# A nanobody against a prophage protein, mutation by mutation

Picture a tyrosine on a loop of our target, a prophage protein. Its ring offers a surface to pack against, its hydroxyl offers a hydrogen bond, and our starting nanobody lays its CDR3 loop right beside it.

Here is the target: MYVKGKTVVNQLNFLASEKVTSFTQTVDNTNYNVQTDDLGHKIIPAGTIYPTNDAKAIGVTYNEVDVTNGKQPVAVIQEGWVLGQRLPVAPSADAIKAMTAIHFKDIDALTAAQDGQV

And here is the starting binder: QVQLVESGGGLVQAGGSLRLSCAASGSISGFNIMGWYRQAPGKQRELVAAIGSDGDTDYADSVKGRFTISRDNAKNTVYLQMNSLKPGDTAVYYCNLLQFRYGRVSDYWGQGTQVTVSS

This is the structural model for those sequences.
């Protein structure tokens, strides 16, 4: 039986504006934020700080990616307006500083939360 | 809506070459990533090559140096040049488009084209 898939993969809730600039990157199951879902699949959620949640951060992932069977392409948002509290992992202070073109609309709330981690 | 139509598959002897094409029709705008995946019988679908609208590419290790992905943005068409083909490259090859706009991610797949490499 022929099956043609056409799906909206995600509708993002962490964007404060639809205007973003994205670049192509690749991820696999060595990414720090790999999650295992109910079916045992290895998933990197949309909104993951890329490549790591530290001073090396360059942006946040636009799409969810299933890396169970190997590497996959991913869009990384390098410029845009973001709600950091809606990301799957809260951005670190170093990541926020490194991502100079990511504007956190909720920066005051993020800063308050991060003070408890210092 | 976007439709993807693959072409260029077929039967070829080991060591030979094929060029796959995937034409995307419909409204394509904004950042997007096109790619080729393959699935052999009894195996999971795997990435072969990907190319973003930004021109960045990546390849599965098993095809590096033998396969080349390219795209013609004016025609919304992606190509896979497959050289030095091996029997292990036998699979159905699927075109994929990820489209990123308006805070949404859309995932489109073609119907697939069979590539068979005889020894």
């Amino acid at each position: 039986m022929y099956v043609k898939g056409k799906t909206v993969v995600n509708q993002l809730n962490f964007l404060a504006s639809e205007k973003v600039t994205s670049f192509t990157q690749t991820v696999d199951n060595t990414n720090y934020n790999v999650q295992t879902d109910d079916l045992g699949h290895k998933i990197i959620p949309a909104g993951t700080i890329y490549p790591t949640n530290d001073a090396k951060a360059i942006g946040v992932t636009y799409n969810e990616v299933d890396v169970t069977n190997g590497k996959q392409p991913v869009a990384v948002i390098q410029e845009g307006w973001v709600l950091g509290q809606r990301l799957p992992v809260a951005p670190s202070a170093d990541a926020i500083k490194a991502m100079t073109a990511i504007h956190f609309k909720d920066i005051d709330a993020l800063t308050a939360a991060q003070d408890g981690q210092v | 809506q976007v439709q993807l139509v693959e072409s260029g598959g077929g039967l070829v002897q080991a060591g030979g070459s094929l060029r796959l094409s995937c034409a995307a029709s419909g409204s394509i705008s904004g950042f997007n990533i096109m790619g080729w995946y393959r699935q052999a019988p009894g195996k999971q679908r795997e990435l072969v090559a990907a190319i973003g609208s930004d021109g960045d590419t990546d390849y599965a290790d098993s095809v590096k140096g033998r396969f080349t992905i390219s795209r013609d943005n004016a025609k919304n068409t992606v190509y896979l040049q497959m050289n030095s083909l091996k029997p292990g490259d036998t699979a159905v090859y699927y075109c994929n488009l990820l489209q990123f706009r308006y805070g949404r991610v859309s995932d489109y797949w073609g119907q697939g084209t069979q590539v068979t490499v005889s020894s």

All structures and outcomes here are model predictions, and experiments might tell a different story. Numbering runs sequentially along each chain, without an antibody scheme.

That tyrosine is the target's Y62. CDR3 also runs along the target strand around V9, while CDR1 and CDR2 meet the strand around T24. We mutate only the binder, comparing each variant with the best so far, the working design.

## 1. Position 106

We begin in CDR3 with S to Y at position 106, and the variant ranks better. Serine only grazes the target's V8 and V9, whereas tyrosine packs against V9. The ring plausibly covers hydrophobic surface that serine cannot reach. We keep it.

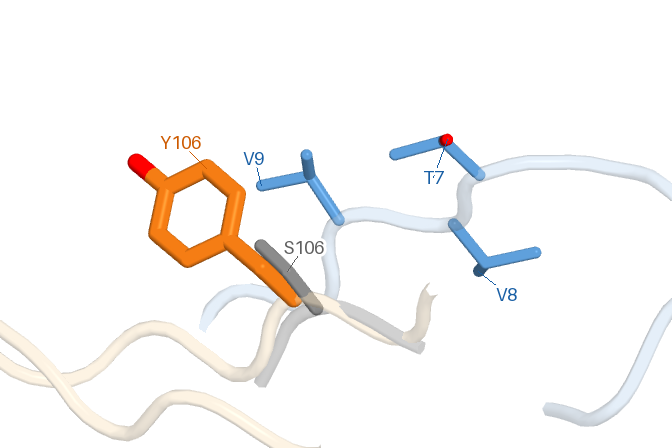
S to Y at position 106 near the target's T7, V8 and V9, with the old side chain gray, the new one orange and target residues blue. Throughout, dashed lines are the polar contacts of just the one model drawn; only those that persist from model to model count as bonds in the text.

## 2. Positions 31, 104 and 108

Next come F to W at position 31 in CDR1, with R to Y at 104 and Y to F at 108 in CDR3. This variant falls far behind in the prediction.

Beforehand, F31 rests on the target's S22, F23, T24 and A75, R104 hydrogen-bonds to its Q11, and Y108 brushes its T7. Afterward, the model finds no reliable placement for the binder, so we cannot single out a cause.

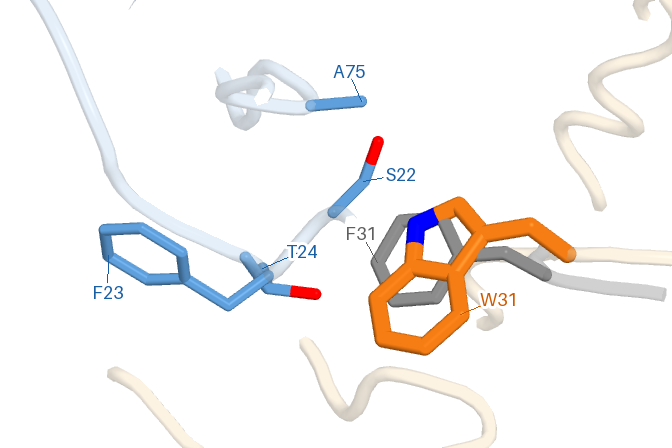
F to W at position 31, with the target's S22, F23, T24 and A75.

## 3. Positions 101, 102 and 103

Within CDR3, we take R to M at position 101, Y to L at 102 and G to S at 103. Together they rank worse.

Methionine, like arginine, hardly reaches the target's Y62. Leucine packs on the target's E18, and the backbone hydrogen bond to Y62 shifts from position 103 to 102. The binder's V105 also loses its packing on Y62, which may be the cost.

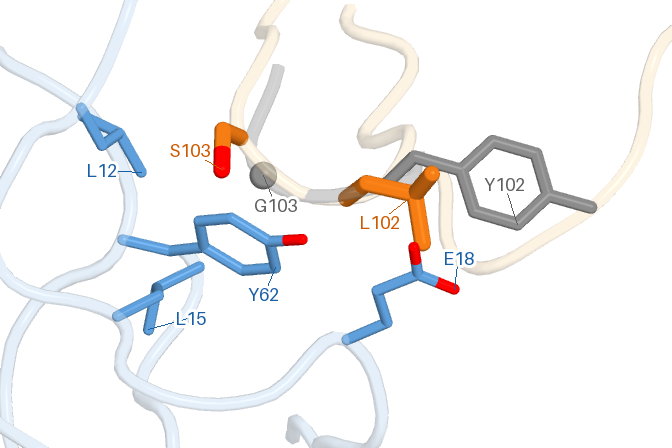
Y to L at position 102 and G to S at 103, with the target's L12, L15, E18 and Y62.

## 4. Position 56

In CDR2, D to S at position 56 comes out ahead. Aspartate is barely in contact with the target's T24, while serine settles against it. Removing a charge close to the binder's own D54 and D58 may also help. S56 joins the working design.

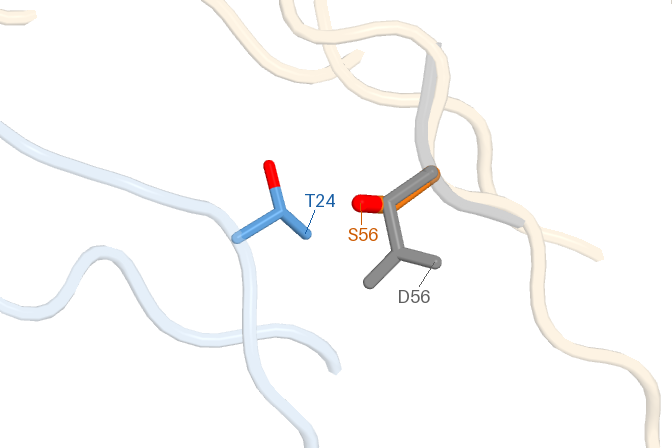
D to S at position 56, beside the target's T24.

## 5. Positions 33, 100 and 106

Now take I to L at position 33 in CDR1, plus F to Y at 100 and Y to F at 106 in CDR3. The variant ranks far worse.

L33 keeps the target's T24, P73 and V74 but loses A75. Y100 adds a hydrogen bond to the target's N63, and F106 packs on its V9. These modest shifts do not explain so large a drop.

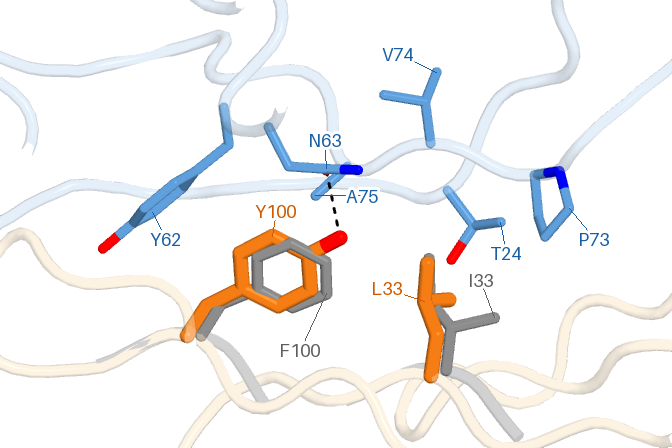
I to L at position 33 and F to Y at 100, with the target's T24, Y62, N63, P73, V74 and A75.

## 6. Position 105

With V to E at position 105 in CDR3, the prediction puts us far behind. Valine pairs its backbone with the target's V9 and N10 and packs against V9, Y62 and N63. Glutamate retains only the N10 bond and the N63 packing. A long, charged side chain probably fits this sheltered spot poorly.

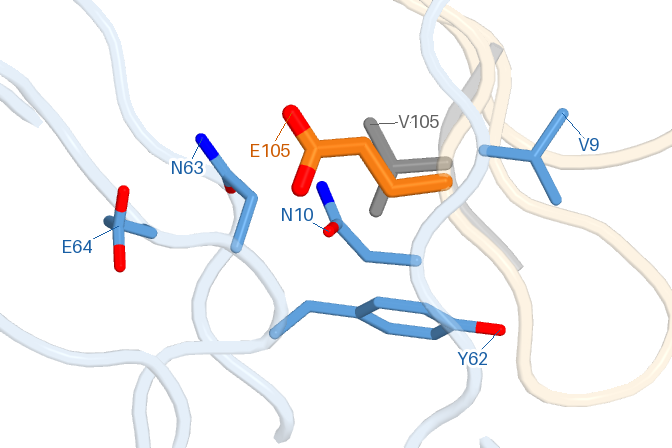
V to E at position 105, among the target's V9, N10, Y62, N63 and E64.

## 7. Positions 101, 103 and 107

Staying in CDR3, we combine R to G at position 101, G to Y at 103 and D to Q at 107. The combination ranks better, and all three carry forward.

G101 takes over the backbone hydrogen bond to the target's Y62 from position 103, which stays paired with the target's L12. Where aspartate only skims the strand, Q107 bonds backbone to backbone with T7 and packs on V9. The binder's Y102 also gains the target's L15 and S17. The loop seems better seated, though this variant cannot divide the credit.

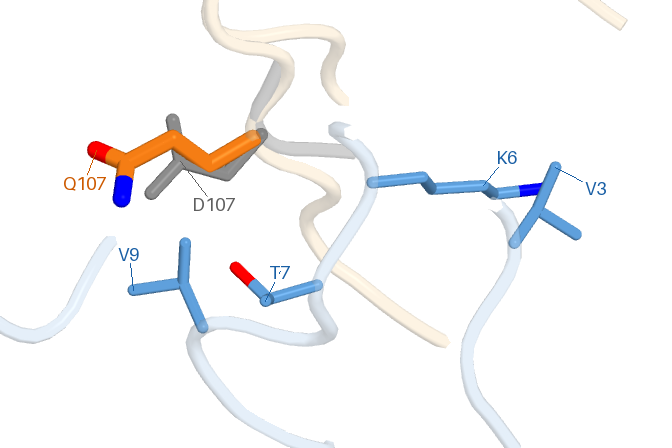
D to Q at position 107, with the target's V3, K6, T7 and V9.

## 8. Positions 33, 100 and 105

Consider I to L at position 33 in CDR1, alongside F to I at 100 and V to F at 105 in CDR3. The result ranks far worse.

The original residues cover the target's P73, A75, Y62 and N63, and the variant yields no trustworthy complex. Every replacement is hydrophobic, so shape probably matters here as well.

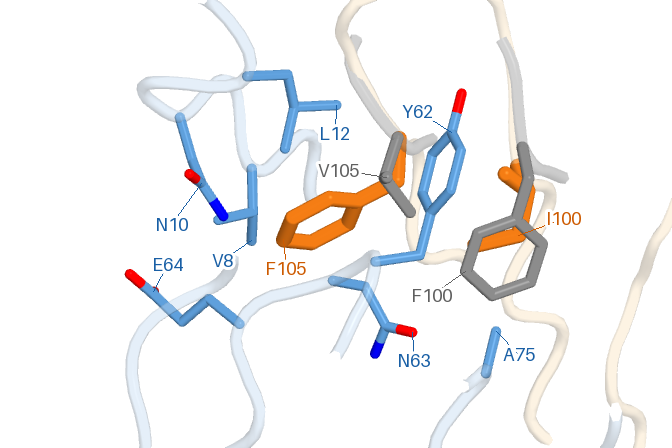
F to I at position 100 and V to F at 105, with target residues including N10, Y62, N63 and A75.

## 9. Position 33

On its own, I to W at position 33 comes out far behind. Tryptophan keeps isoleucine's packing on the target's T24, P73 and A75, adds N63 and V74, and hydrogen-bonds to T24.

But look at the rest of the binder: F31 leaves T24, Y37 loses its bond to the target's Q72, and Q44 leaves N69. The bulky ring may be levering the interface out of position.

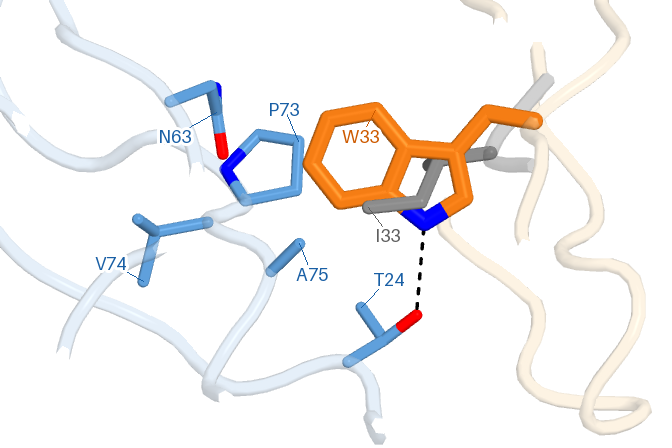
I to W at position 33, with the target's T24, N63, P73, V74 and A75.

## 10. Position 103

Going from Y to G at position 103 restores the starting residue, and it ranks worse. Glycine keeps the backbone bond to the target's L12 and regains one to Y62, but the binder's Y102 loses its hold on L15. So tyrosine does contribute, perhaps by steadying the loop.

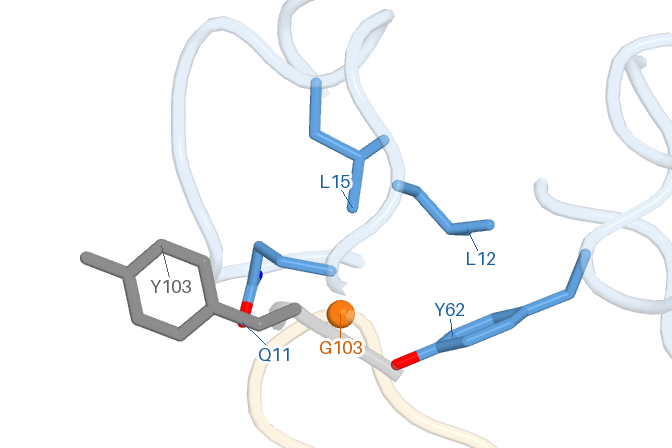
Y to G at position 103, with the target's Q11, L12, L15 and Y62.

## 11. Positions 31, 56 and 103

This variant spans the CDRs: F to Y at position 31, S to R at 56 and Y to Q at 103. It ranks about the same, so the working design stands.

Y31 adds hydrogen bonding to the target's T24, R56 reaches its F23, and Q103 stays paired with its L12. Meanwhile, the binder's D54 loses packing and Y102 loses its bond to L15. Gains and losses may cancel.

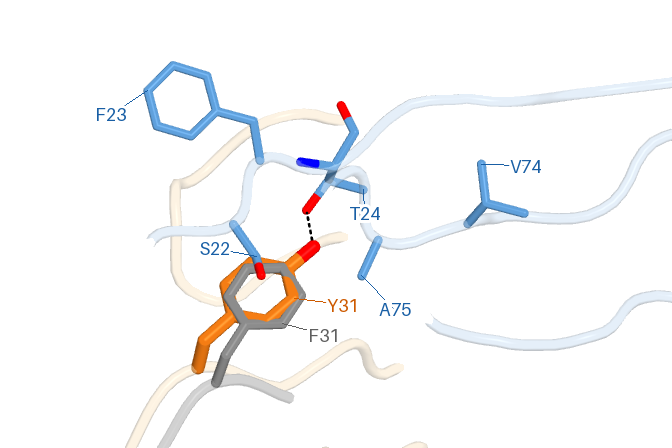
F to Y at position 31, with the target's S22, F23, T24, V74 and A75.

## 12. Position 59

In CDR2, Y to R at position 59 leaves the ranking essentially level. Both residues hydrogen-bond to the target's K71 through their backbone, which any side chain here could plausibly preserve. We stay with tyrosine.

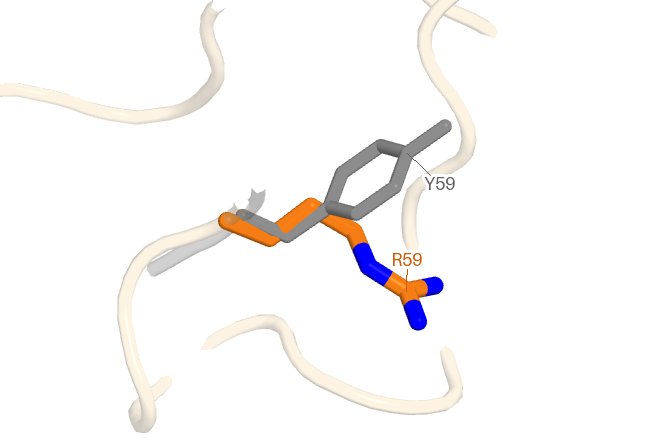
Y to R at position 59, with no target residue near enough to draw.

## 13. Position 106

Back in CDR3, Y to N at position 106 comes out behind. In the current working design, tyrosine lies against the target's K6 and V8. Asparagine merely brushes the strand, and the binder's R104 loses its bond to Q11. As with serine, a small polar residue seems to cover too little.

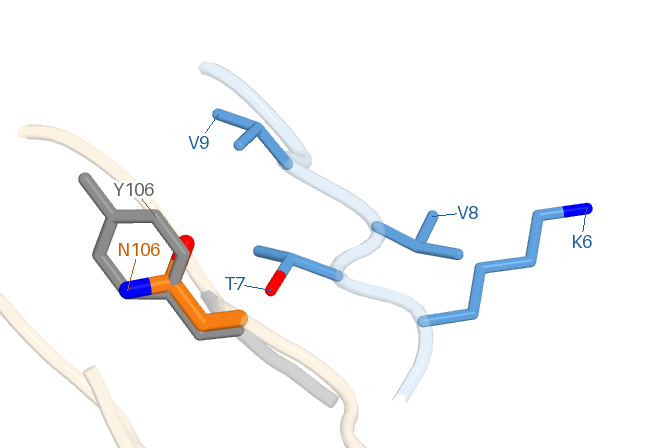
Y to N at position 106, along the target's K6, T7, V8 and V9.

## 14. Position 59

What about Y to G at position 59? It ranks about even. The backbone bond to the target's K71 survives without any side chain, and although the binder's R104 lets go of Q11, that shows little cost. The working design is unchanged.

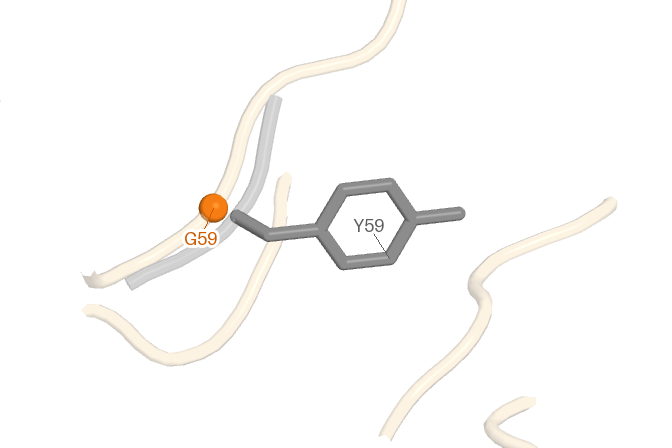
Y to G at position 59, with no target residue in drawing range.

## 15. Position 105

We revisit V to E at position 105, now within the revised CDR3, and it again ranks far worse. Of valine's contacts, only packing on the target's N63 remains, and the backbone pairing with V9 and N10 is gone. The mismatch appears to persist across both loops.

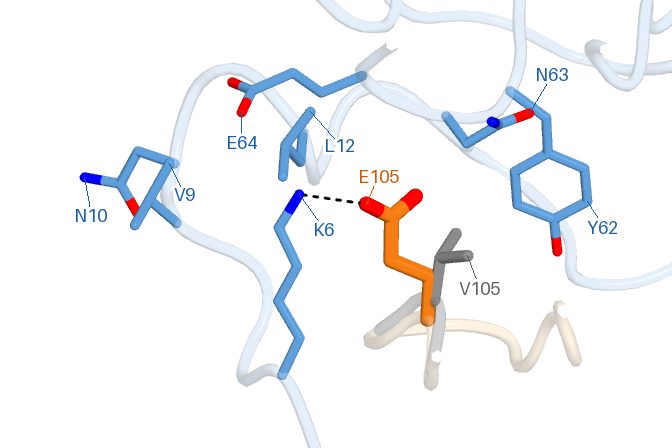
V to E at position 105, with target residues including V9, N10, Y62 and N63.

## 16. Position 54

The mutation D to N at position 54, in CDR2, lands behind the working design. Aspartate packs on the target's F23 and T24 and hydrogen-bonds to both the backbone and side chain of T24. Asparagine bonds to the backbone of S22 instead. Trading an acceptor oxygen for a donor nitrogen probably upsets the pairing with T24.

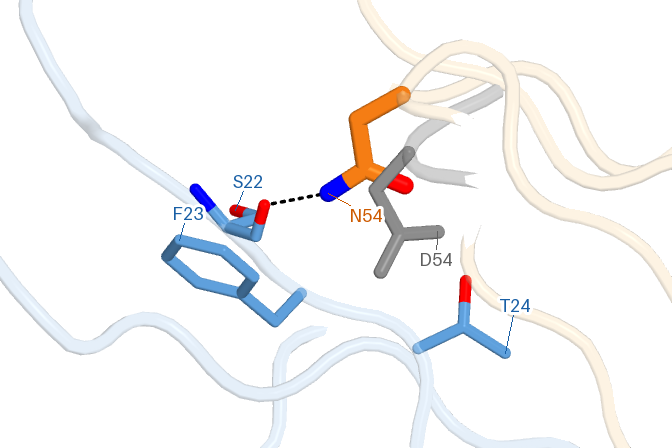
D to N at position 54, beside the target's S22, F23 and T24.

## 17. Position 100

For F to M at position 100 in CDR3, the prediction is roughly a tie. Methionine packs on the same target residues, Y62, N63 and A75, suggesting that a flexible hydrophobic chain can stand in for the ring. Phenylalanine stays.

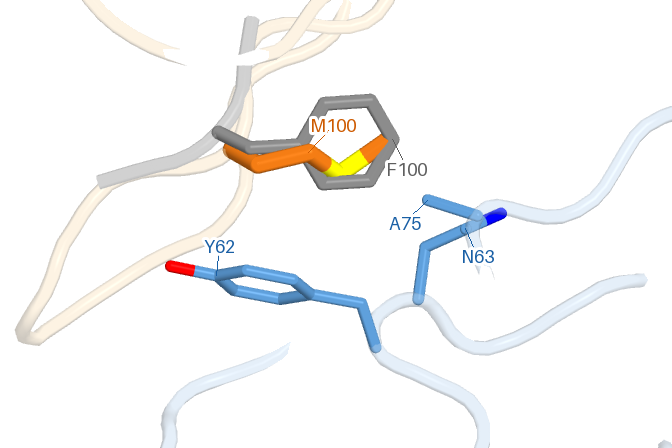
F to M at position 100, with the target's Y62, N63 and A75.

## 18. Position 105

Take V to L at position 105, and the variant ranks far worse. Leucine holds the backbone bond to the target's V9 and the packing on N63, but loses N10 and Y62. The binder's Y103 also unpairs from L12.

Leucine is uncharged, so charge cannot be the whole story at this position. Valine's compact, beta-branched shape, well suited to strands, is the likelier requirement.

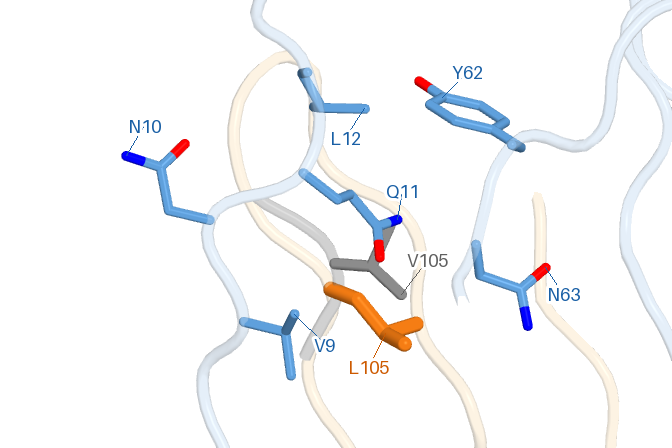
V to L at position 105, among the target's V9, N10, Q11, L12, Y62 and N63.

## What this target wants

The best design overall comes from variant 7, carrying S56, G101, Y103, Y106 and Q107. It ranks far better than the start, with a confidently predicted interface.

Its sequence is: QVQLVESGGGLVQAGGSLRLSCAASGSISGFNIMGWYRQAPGKQRELVAAIGSDGSTDYADSVKGRFTISRDNAKNTVYLQMNSLKPGDTAVYYCNLLQFGYYRVYQYWGQGTQVTVSS

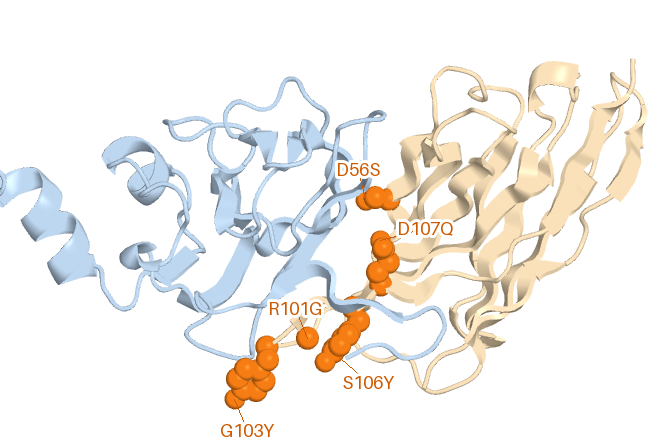
The whole final complex, target pale blue and binder pale orange, with side chains that differ from the start as orange spheres.

The predictions favor a CDR3 whose backbone pairs with the target between T7 and L12. Keep valine at binder position 105, against the target's Y62 and N63, and a hydrophobic phenylalanine or methionine at 100. Tyrosine beats small polar residues at 106 and glycine at 103, while G101 and Q107 are supported only as part of a combination.

Around the target's T24, the predictions favor an aromatic ring at binder position 31, isoleucine at 33, aspartate at 54 and serine over aspartate at 56. Position 59 contributes its backbone and tolerates very different side chains. The binder's Y37 on Q72 and the salt bridge from its D58 to K71 remain in the final model, though neither position is tested.

Avoid longer side chains at 105, tryptophan at 33 and an amide at 54. On this target, the predictions favor side chains that add contact while leaving their neighbors in place.